The target is a DUF370 domain-containing protein from Bacillota.

Target sequence: MFLHLGNDKLVPLREVIALFDLTETNAALNNDFLQMAKEAGFMIELTDEPVSCVITDKTIYLSPVSCGTLKARAEKRSWGM

Starting nanobody, numbered sequentially along its chain: EVQLVESGGGVVQPGGSLRLSCVASRITFGLLFMAWYRQTPGNQRDWLATIMKGGRTGYADSVKGRFTVSRDNAKNTVYLQMNSLRPEDTALYYCRDAITGYWGQGTLVTVSS

In silico complex, binder last:
């Protein structure tokens, strides 16, 4: 059971903790969080134009796939398999 | 808003050890990304160590091998074990929730002979 993050990246769905929309003004994700995650070595940038931030147990992904699409992919109902 | 309270600071001799604790309440995101910083007078806060909820850790070169960050998720607590302390480790130590950007109030560590 994996979540497709775009750019051929799959992560185990059970490891996904949180999704943040990078296209919104959102006080919940502070301005220097991404820089610190990059400096700590926890970040993988899947694209140079990310629209979402996916937090897993051990890694932070910057993804080209929207939060709405990622939520739909993560739901247990079939999406055309 | 998350509230963070650091404790465990004090005065130790060079070569000594201290364990700092950071207890969190009013948690919004389950302490997903927690960090320790320190600050000396007249300087910006320096990043020391980070721990993710899954336990992955990262350290600044200045403390690697001497400091260990850990967490107890059942107690909403993050720890910093500081060994082989040096006078230059004297600072105000802060816990931070890196997701929200909130800081604790700090706990003072003094390393002197």
């Amino acid at each position: 059971m994996f979540l497709h993050l775009g750019n051929d990246k799959l992560v185990p769905l059970r490891e996904v903790i949180a999704l943040f929309d990078l296209t919104e003004t959102n006080a919940a994700l502070n301005n220097d969080f991404l820089q610190m995650a990059k400096e700590a070595g926890f970040m993988i940038e899947l694209t140079d134009e990310p629209v979402s931030c996916v937090i897993t147990d051990k890694t932070i992904y910057l993804s080209p796939v929207s939060c709405g699409t990622l939520k739909a992919r993560a739901e247990k109902r079939s999406w055309g398999m | 808003e998350v509230q963070l309270v650091e404790s465990g600071g004090g005065v130790v001799q060079p070569g000594g050890s201290l364990r700092l604790s950071c207890v969190a309440s009013r948690i919004t995101f389950g302490l997903l990304f927690m960090a320790w910083y320190r600050q000396t007078p007249g300087n910006q806060r320096d990043w020391l160590a980070t721990i993710m909820k899954g336990g992955r850790t990262g350290y600044a070169d200045s403390v690697k091998g001497r400091f260990t960050v850990s967490r107890d998720n059942a107690k909403n607590t993050v720890y910093l074990q500081m060994n082989s302390l040096r006078p230059e480790d004297t600072a105000l130590y802060y816990c931070r929730d890196a997701i929200t950007g909130y800081w604790g109030q700090g706990t003072l560590v003094t390393v002197s002979s």

All structures here are modelled, and every effect on binding comes from computation rather than experiment.

## Mutant 1: position 96

Changing R to H at position 96, in the binder's CDR3, is predicted to be tolerated. R96 forms a salt bridge with target D32, whereas the shorter, mostly neutral histidine makes no lasting contact. The salt bridge therefore seems dispensable, though removing it brings no benefit, and the starting design remains the parent.

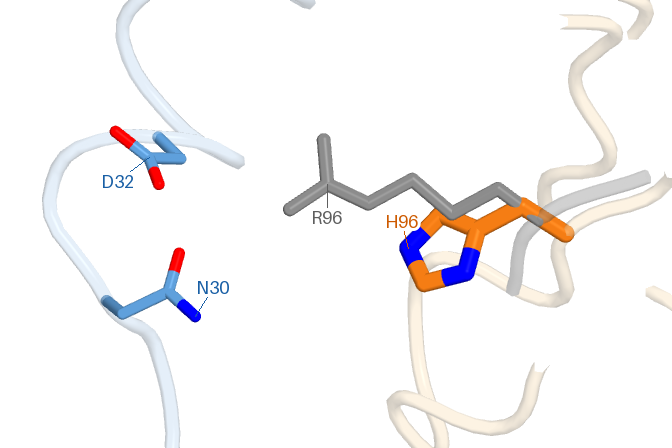
R to H at position 96 near target N30 and D32, with the old side chain gray, the new one orange and target residues blue. These views use one predicted model apiece and draw its polar contacts as dashes; the discussion ignores those that don't recur across predictions.

## Mutant 2: position 33

The substitution F to Y at position 33, in CDR1, leaves predicted binding about the same. The binder's phenylalanine lies against a hydrophobic patch of target F33, M36, A37, F42 and I60. Tyrosine keeps all of these but M36, probably because it preserves the aromatic ring. The parent retains F33.

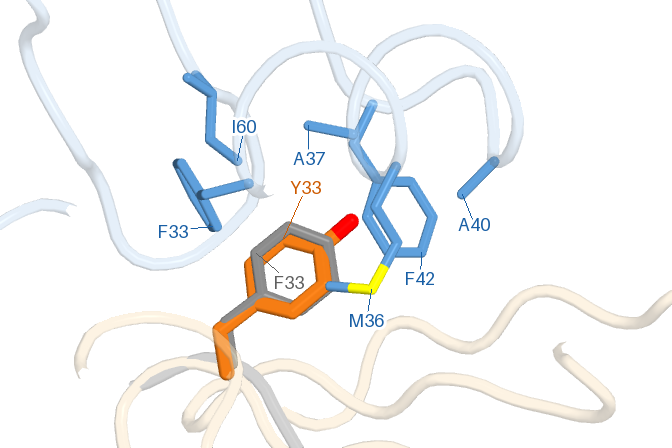
F to Y at position 33, with target F33, M36, A37, F42 and I60.

## Mutant 3: position 50

T to L at position 50, in CDR2, is predicted to be neutral. Threonine touches target F42, and the larger leucine reaches M36 too. Nearby contacts shift, however, and binder G54 loses its backbone hydrogen bond to target D57. Gains and losses may cancel, and T50 stays.

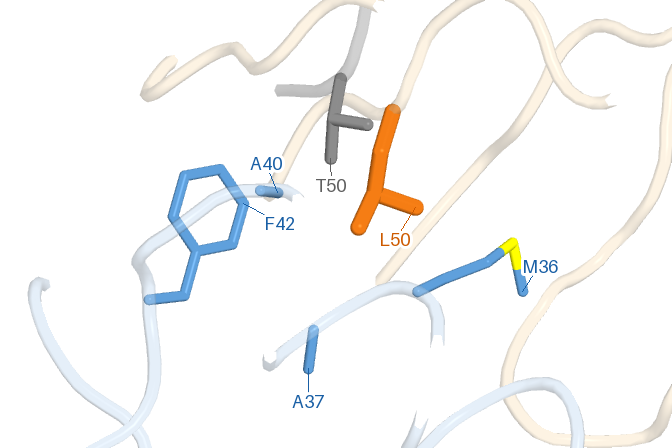
T to L at position 50, with target M36 and F42.

## Mutant 4: positions 32, 98 and 100

This mutant combines L to P at position 32, A to V at position 98 and T to N at position 100. Together they are predicted to be tolerated. In CDR1, proline keeps leucine's contact with target I17 but loses I55. In CDR3, V98 meets target F33 instead of M36 and lacks alanine's backbone hydrogen bond to target N30, while N100 makes no steady contact. The individual effects cannot be separated, and none of the three is kept.

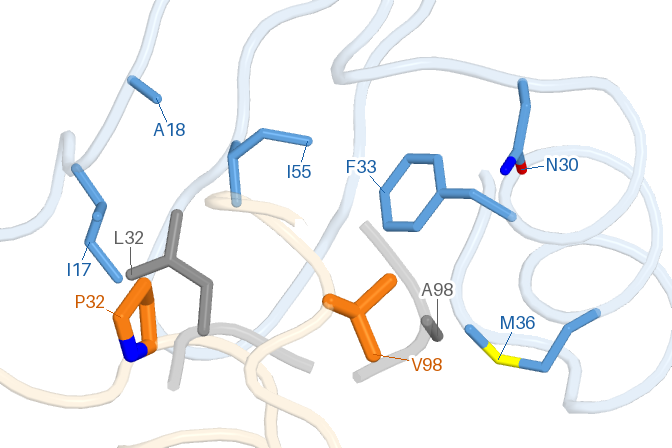
L to P at position 32 and A to V at position 98, with target I17, N30, F33, M36 and I55.

## Mutant 5: positions 30, 32 and 98

With G to S at position 30, L to A at position 32 and A to K at position 98, the binder is predicted to bind more weakly. The model cannot place it reliably on the target, so the new contacts are unknown. A long, charged lysine may suit the space beside target M36 poorly, and alanine offers less surface to target I17 and I55, but no single substitution can be blamed. The parent is unchanged.

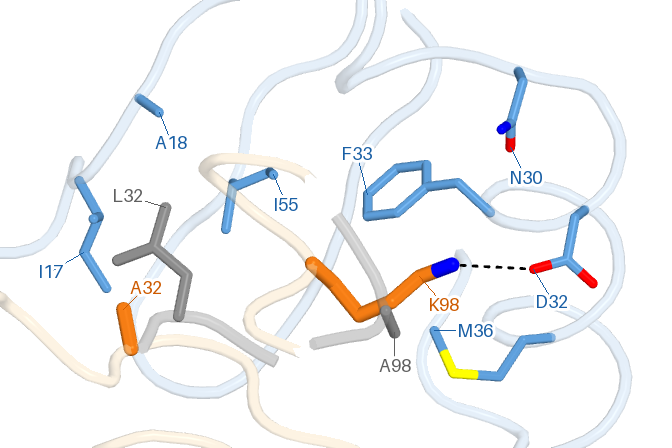
L to A at position 32 and A to K at position 98, with target I17, N30, M36 and I55.

## Mutant 6: position 53

Replacing K with E at position 53, in CDR2, makes little predicted difference. Both residues rest against target I17 despite their opposite charges, which suggests that the contact uses the side chain's nonpolar stem. K53 is retained.

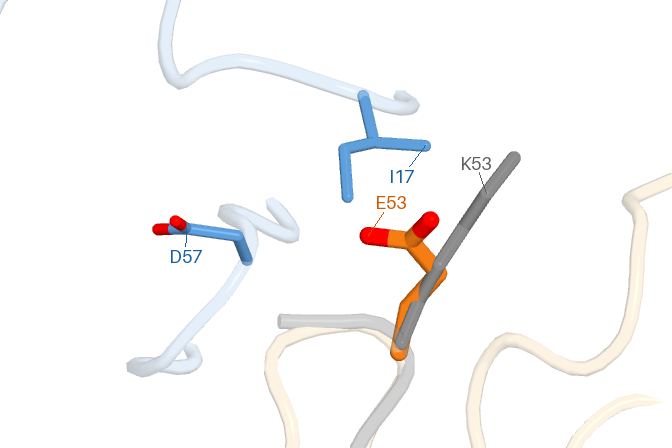
K to E at position 53, with target I17 and D57.

## Mutant 7: position 58

G to L at position 58, in CDR2, is predicted to be damaging. Glycine only grazes target F42, and the leucine mutant has no dependable bound structure. A bulky side chain may crowd this edge of the interface, so the parent keeps glycine.

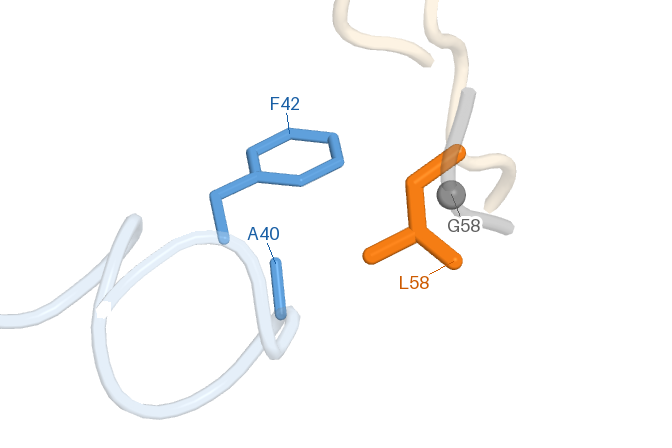
G to L at position 58, with target A40 and F42.

## Mutant 8: position 98

Predicted binding holds steady with A to T at position 98. Threonine preserves both the packing against target M36 and the backbone hydrogen bond to target N30. There appears to be room for a small branched residue, but no reward for it, and A98 stays.

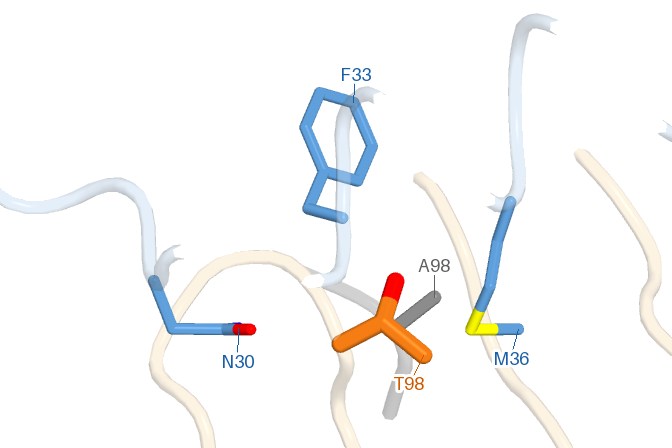
A to T at position 98, with target N30, F33 and M36.

## Mutant 9: position 29

F to L at position 29, in CDR1, is predicted to be tolerated. The phenylalanine ring reaches target F20 and A28, while leucine holds on to neither. These contacts apparently contribute little. The starting design is still the parent.

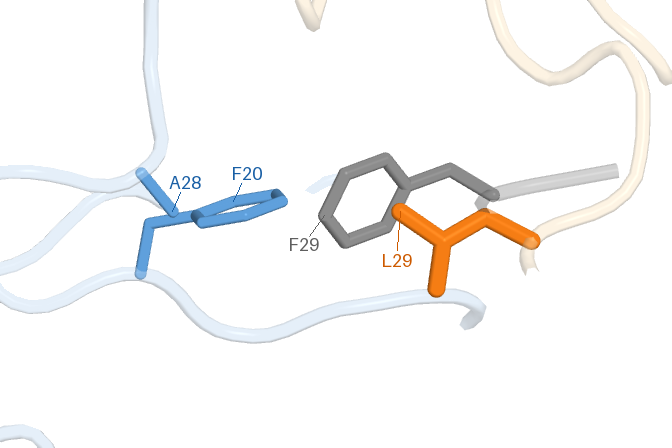
F to L at position 29, with target F20 and A28.

## Mutant 10: position 100

The substitution T to H at position 100, in CDR3, is predicted to be advantageous. Threonine just brushes target A28 and N30, and histidine has no steady partner, so direct contact does not explain the gain. Elsewhere, binder W47 and T50 pick up target M36 while some other packing is lost. The W47 contact also appears in several neutral mutants, making it a weak explanation. This mutant becomes the parent.

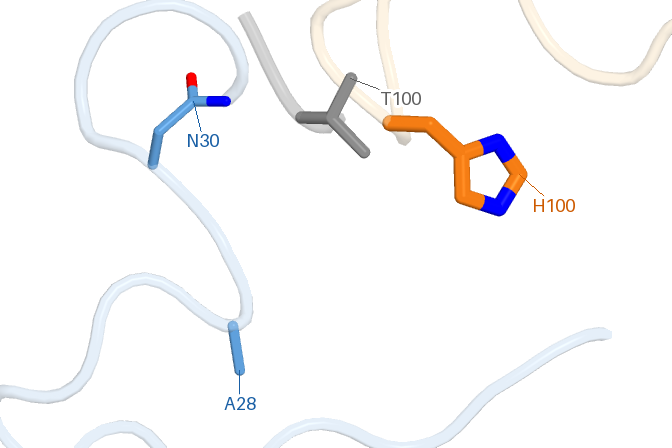
T to H at position 100, with target A28 and N30.

## Mutant 11: position 58

On the new parent, G to A at position 58 has no clear predicted effect. The added methyl group packs against target A40 and F42, which glycine only skims. Meanwhile, the binder's framework residue W47 loses target M36 and A40, so the change looks like a trade. It is not carried forward.

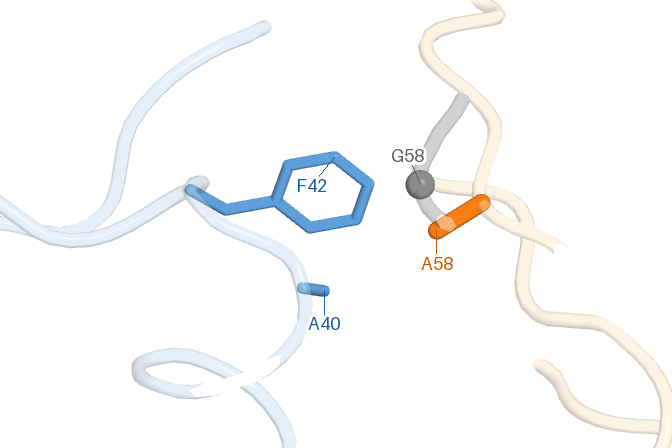
G to A at position 58, with target A40 and F42.

## Mutant 12: position 58

The mutant with G to N at position 58 is predicted to bind more weakly. Like alanine, asparagine meets target A40 and F42, and binder W47 again loses its hold on M36 and A40. Such similar contacts do not explain the different outcomes, though a larger, polar group may sit less comfortably beside these nonpolar residues in this parent. G58 stays.

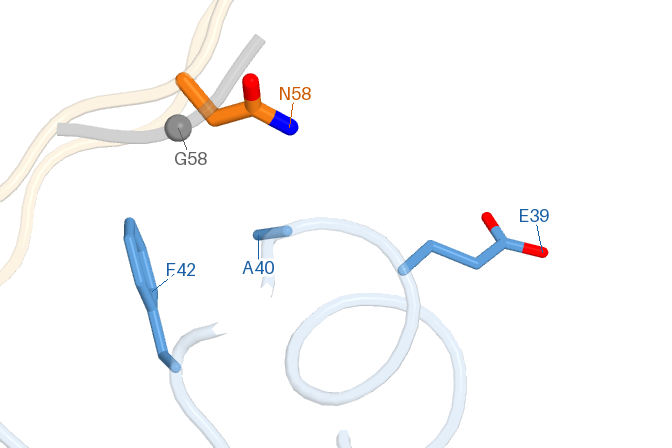
G to N at position 58, with target E39, A40 and F42.

## Mutant 13: position 101

Tighter binding is predicted for G to N at position 101, in CDR3. Neither residue makes a steady contact with the target, so any effect is presumably indirect. Glycine permits unusual backbone freedom, and replacing it could restrain the loop. The parent now carries H100 and N101.

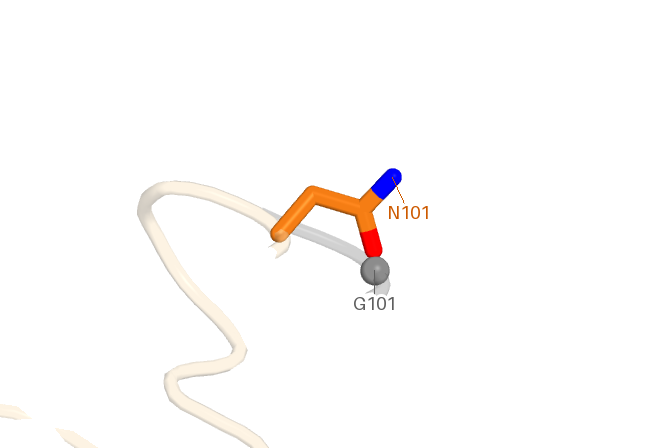
G to N at position 101, with no target residue close enough to draw.

## Mutant 14: position 32

On its own, L to A at position 32 is predicted to be damaging. Both residues touch target I17, but a methyl group covers less of it than leucine can, which may matter in this parent. A new hydrogen bond from binder R56 to target T59 does not make up the difference, and the substitution is dropped.

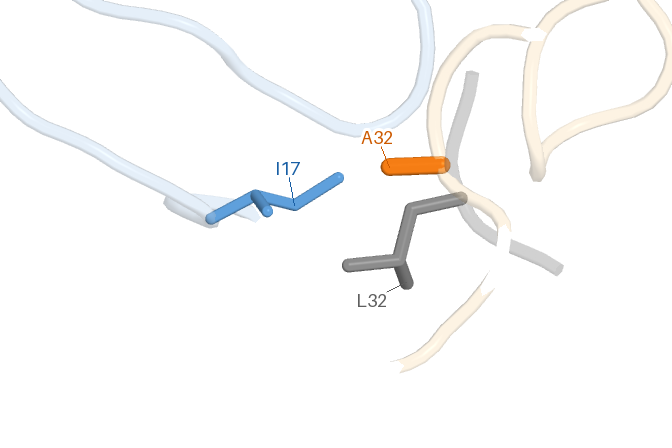
L to A at position 32, with target I17.

## Mutant 15: positions 33, 50 and 99

Combining F to L at position 33, T to N at position 50 and I to V at position 99 is predicted to be severely damaging. No reliable complex emerges. In the parent, these residues together cover target F33, M36, F42, I55 and I60. Shrinking two hydrophobic side chains while making the third position more polar plausibly undermines that core, although each one's share is unknown. The parent stands.

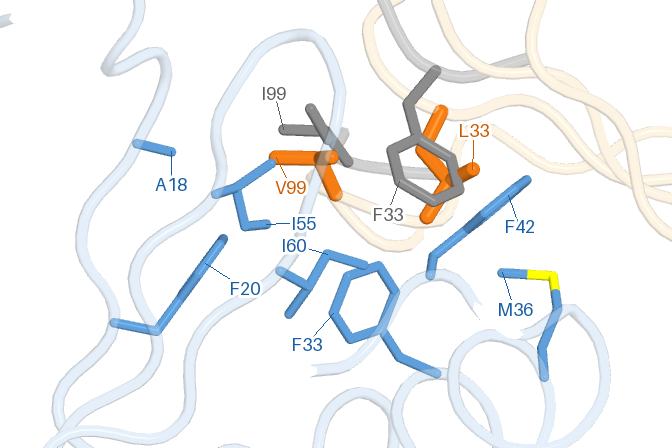
F to L at position 33 and I to V at position 99, with target F20, F33, M36, F42, I55 and I60.

## Mutant 16: position 99

Taken alone, I to V at position 99, in CDR3, is predicted to weaken binding. Isoleucine packs against target I55, whereas valine, one carbon smaller, only grazes A18, F20 and I55. It seems too short to fill the space as this parent sits on the target, and I99 is kept.

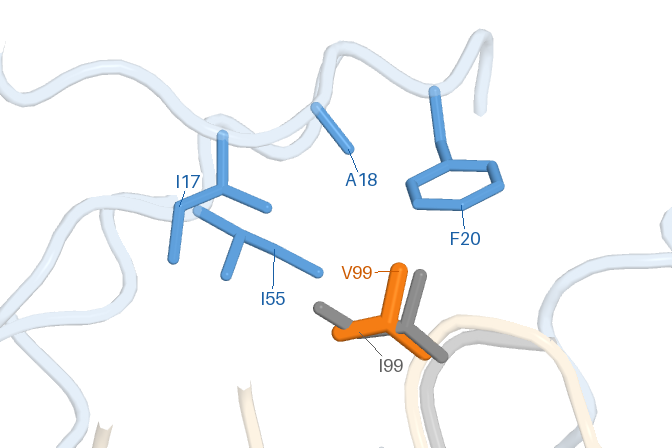
I to V at position 99, with target A18, F20 and I55.

## Mutant 17: positions 32, 58 and 99

This mutant joins L to A at position 32, G to N at position 58 and I to V at position 99. It is predicted to bind more tightly, although each substitution alone was unfavorable (the one at position 58 in an earlier parent).

V99 now nestles against target F20, F33 and I55. A32 keeps target I17, and N58 meets target A40. Binder F33, M52 and A98 gain target A37, I60 and M36 respectively, while W47 loses its contacts with target M36, E39 and A40. One reading is that the smaller residues together let the binder settle differently, so that valine reaches a surface it previously only brushed. The credit belongs to the combination, and all three pass into the new parent.

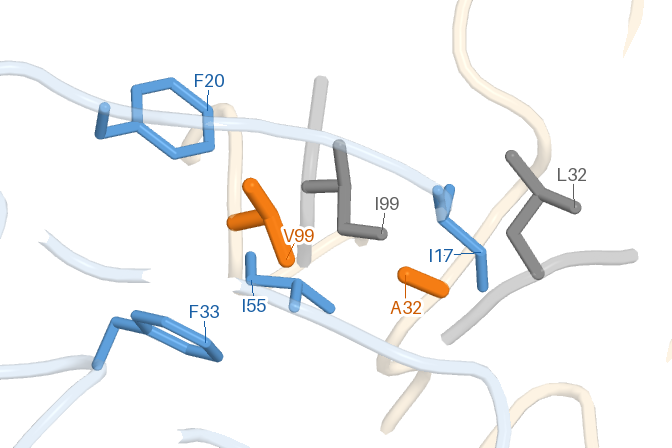
L to A at position 32 and I to V at position 99, with target I17, F20, F33 and I55.

## Mutant 18: position 98

A to I at position 98 is predicted to be damaging. Isoleucine keeps alanine's contact with target M36 and adds target F33, but more contact need not mean a better fit. Threonine was tolerated earlier, as was valine in combination, so isoleucine may exceed the room available in this parent. A98 remains.

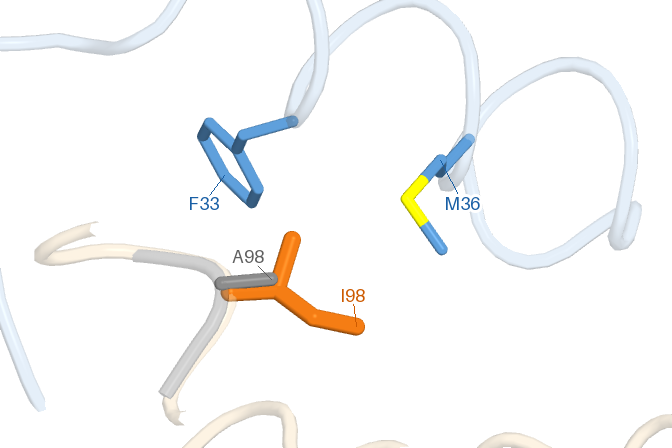
A to I at position 98, with target F33 and M36.

## The resulting design

The best design is mutant 17, which carries A32, N58, V99, H100 and N101. It is predicted to bind much more tightly than the starting nanobody, and its modelled interface is of moderate confidence.

Final sequence: EVQLVESGGGVVQPGGSLRLSCVASRITFGLAFMAWYRQTPGNQRDWLATIMKGGRTNYADSVKGRFTVSRDNAKNTVYLQMNSLRPEDTALYYCRDAVHNYWGQGTLVTVSS

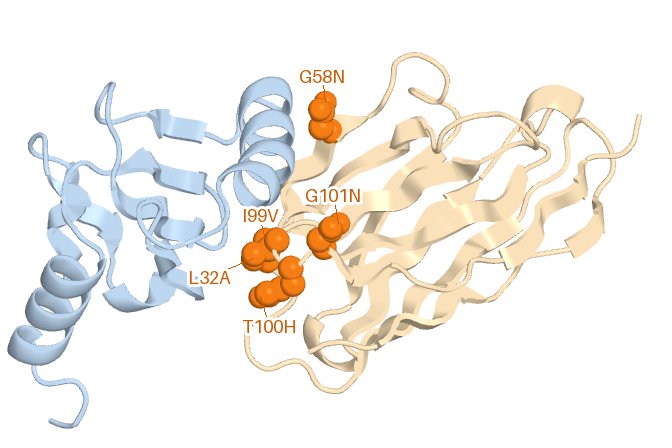
The final complex, with the target pale blue, the binder pale orange and side chains that differ from the start as orange spheres.

## What the target asks of a binder

The predictions favor a closely fitted hydrophobic center. An aromatic residue at binder position 33 covers target F33, M36, A37, F42 and I60, supported by binder M52. Position 99 suits a branched nonpolar side chain facing target I55, and position 98 a small one beside target M36.

Around this center, binder G54 hydrogen-bonds to the backbone of target D57, and R56 to the backbones of target G41 and K58, though neither binder position was varied. The charges at binder positions 53 and 96 appear less important. H100 and N101 are favored without steady target contacts.

The predictions argue against bulk at binder positions 58 and 98, and against making positions 33, 50 and 99 less hydrophobic all at once. They favor A32, N58 and V99 as a set, but none of them alone.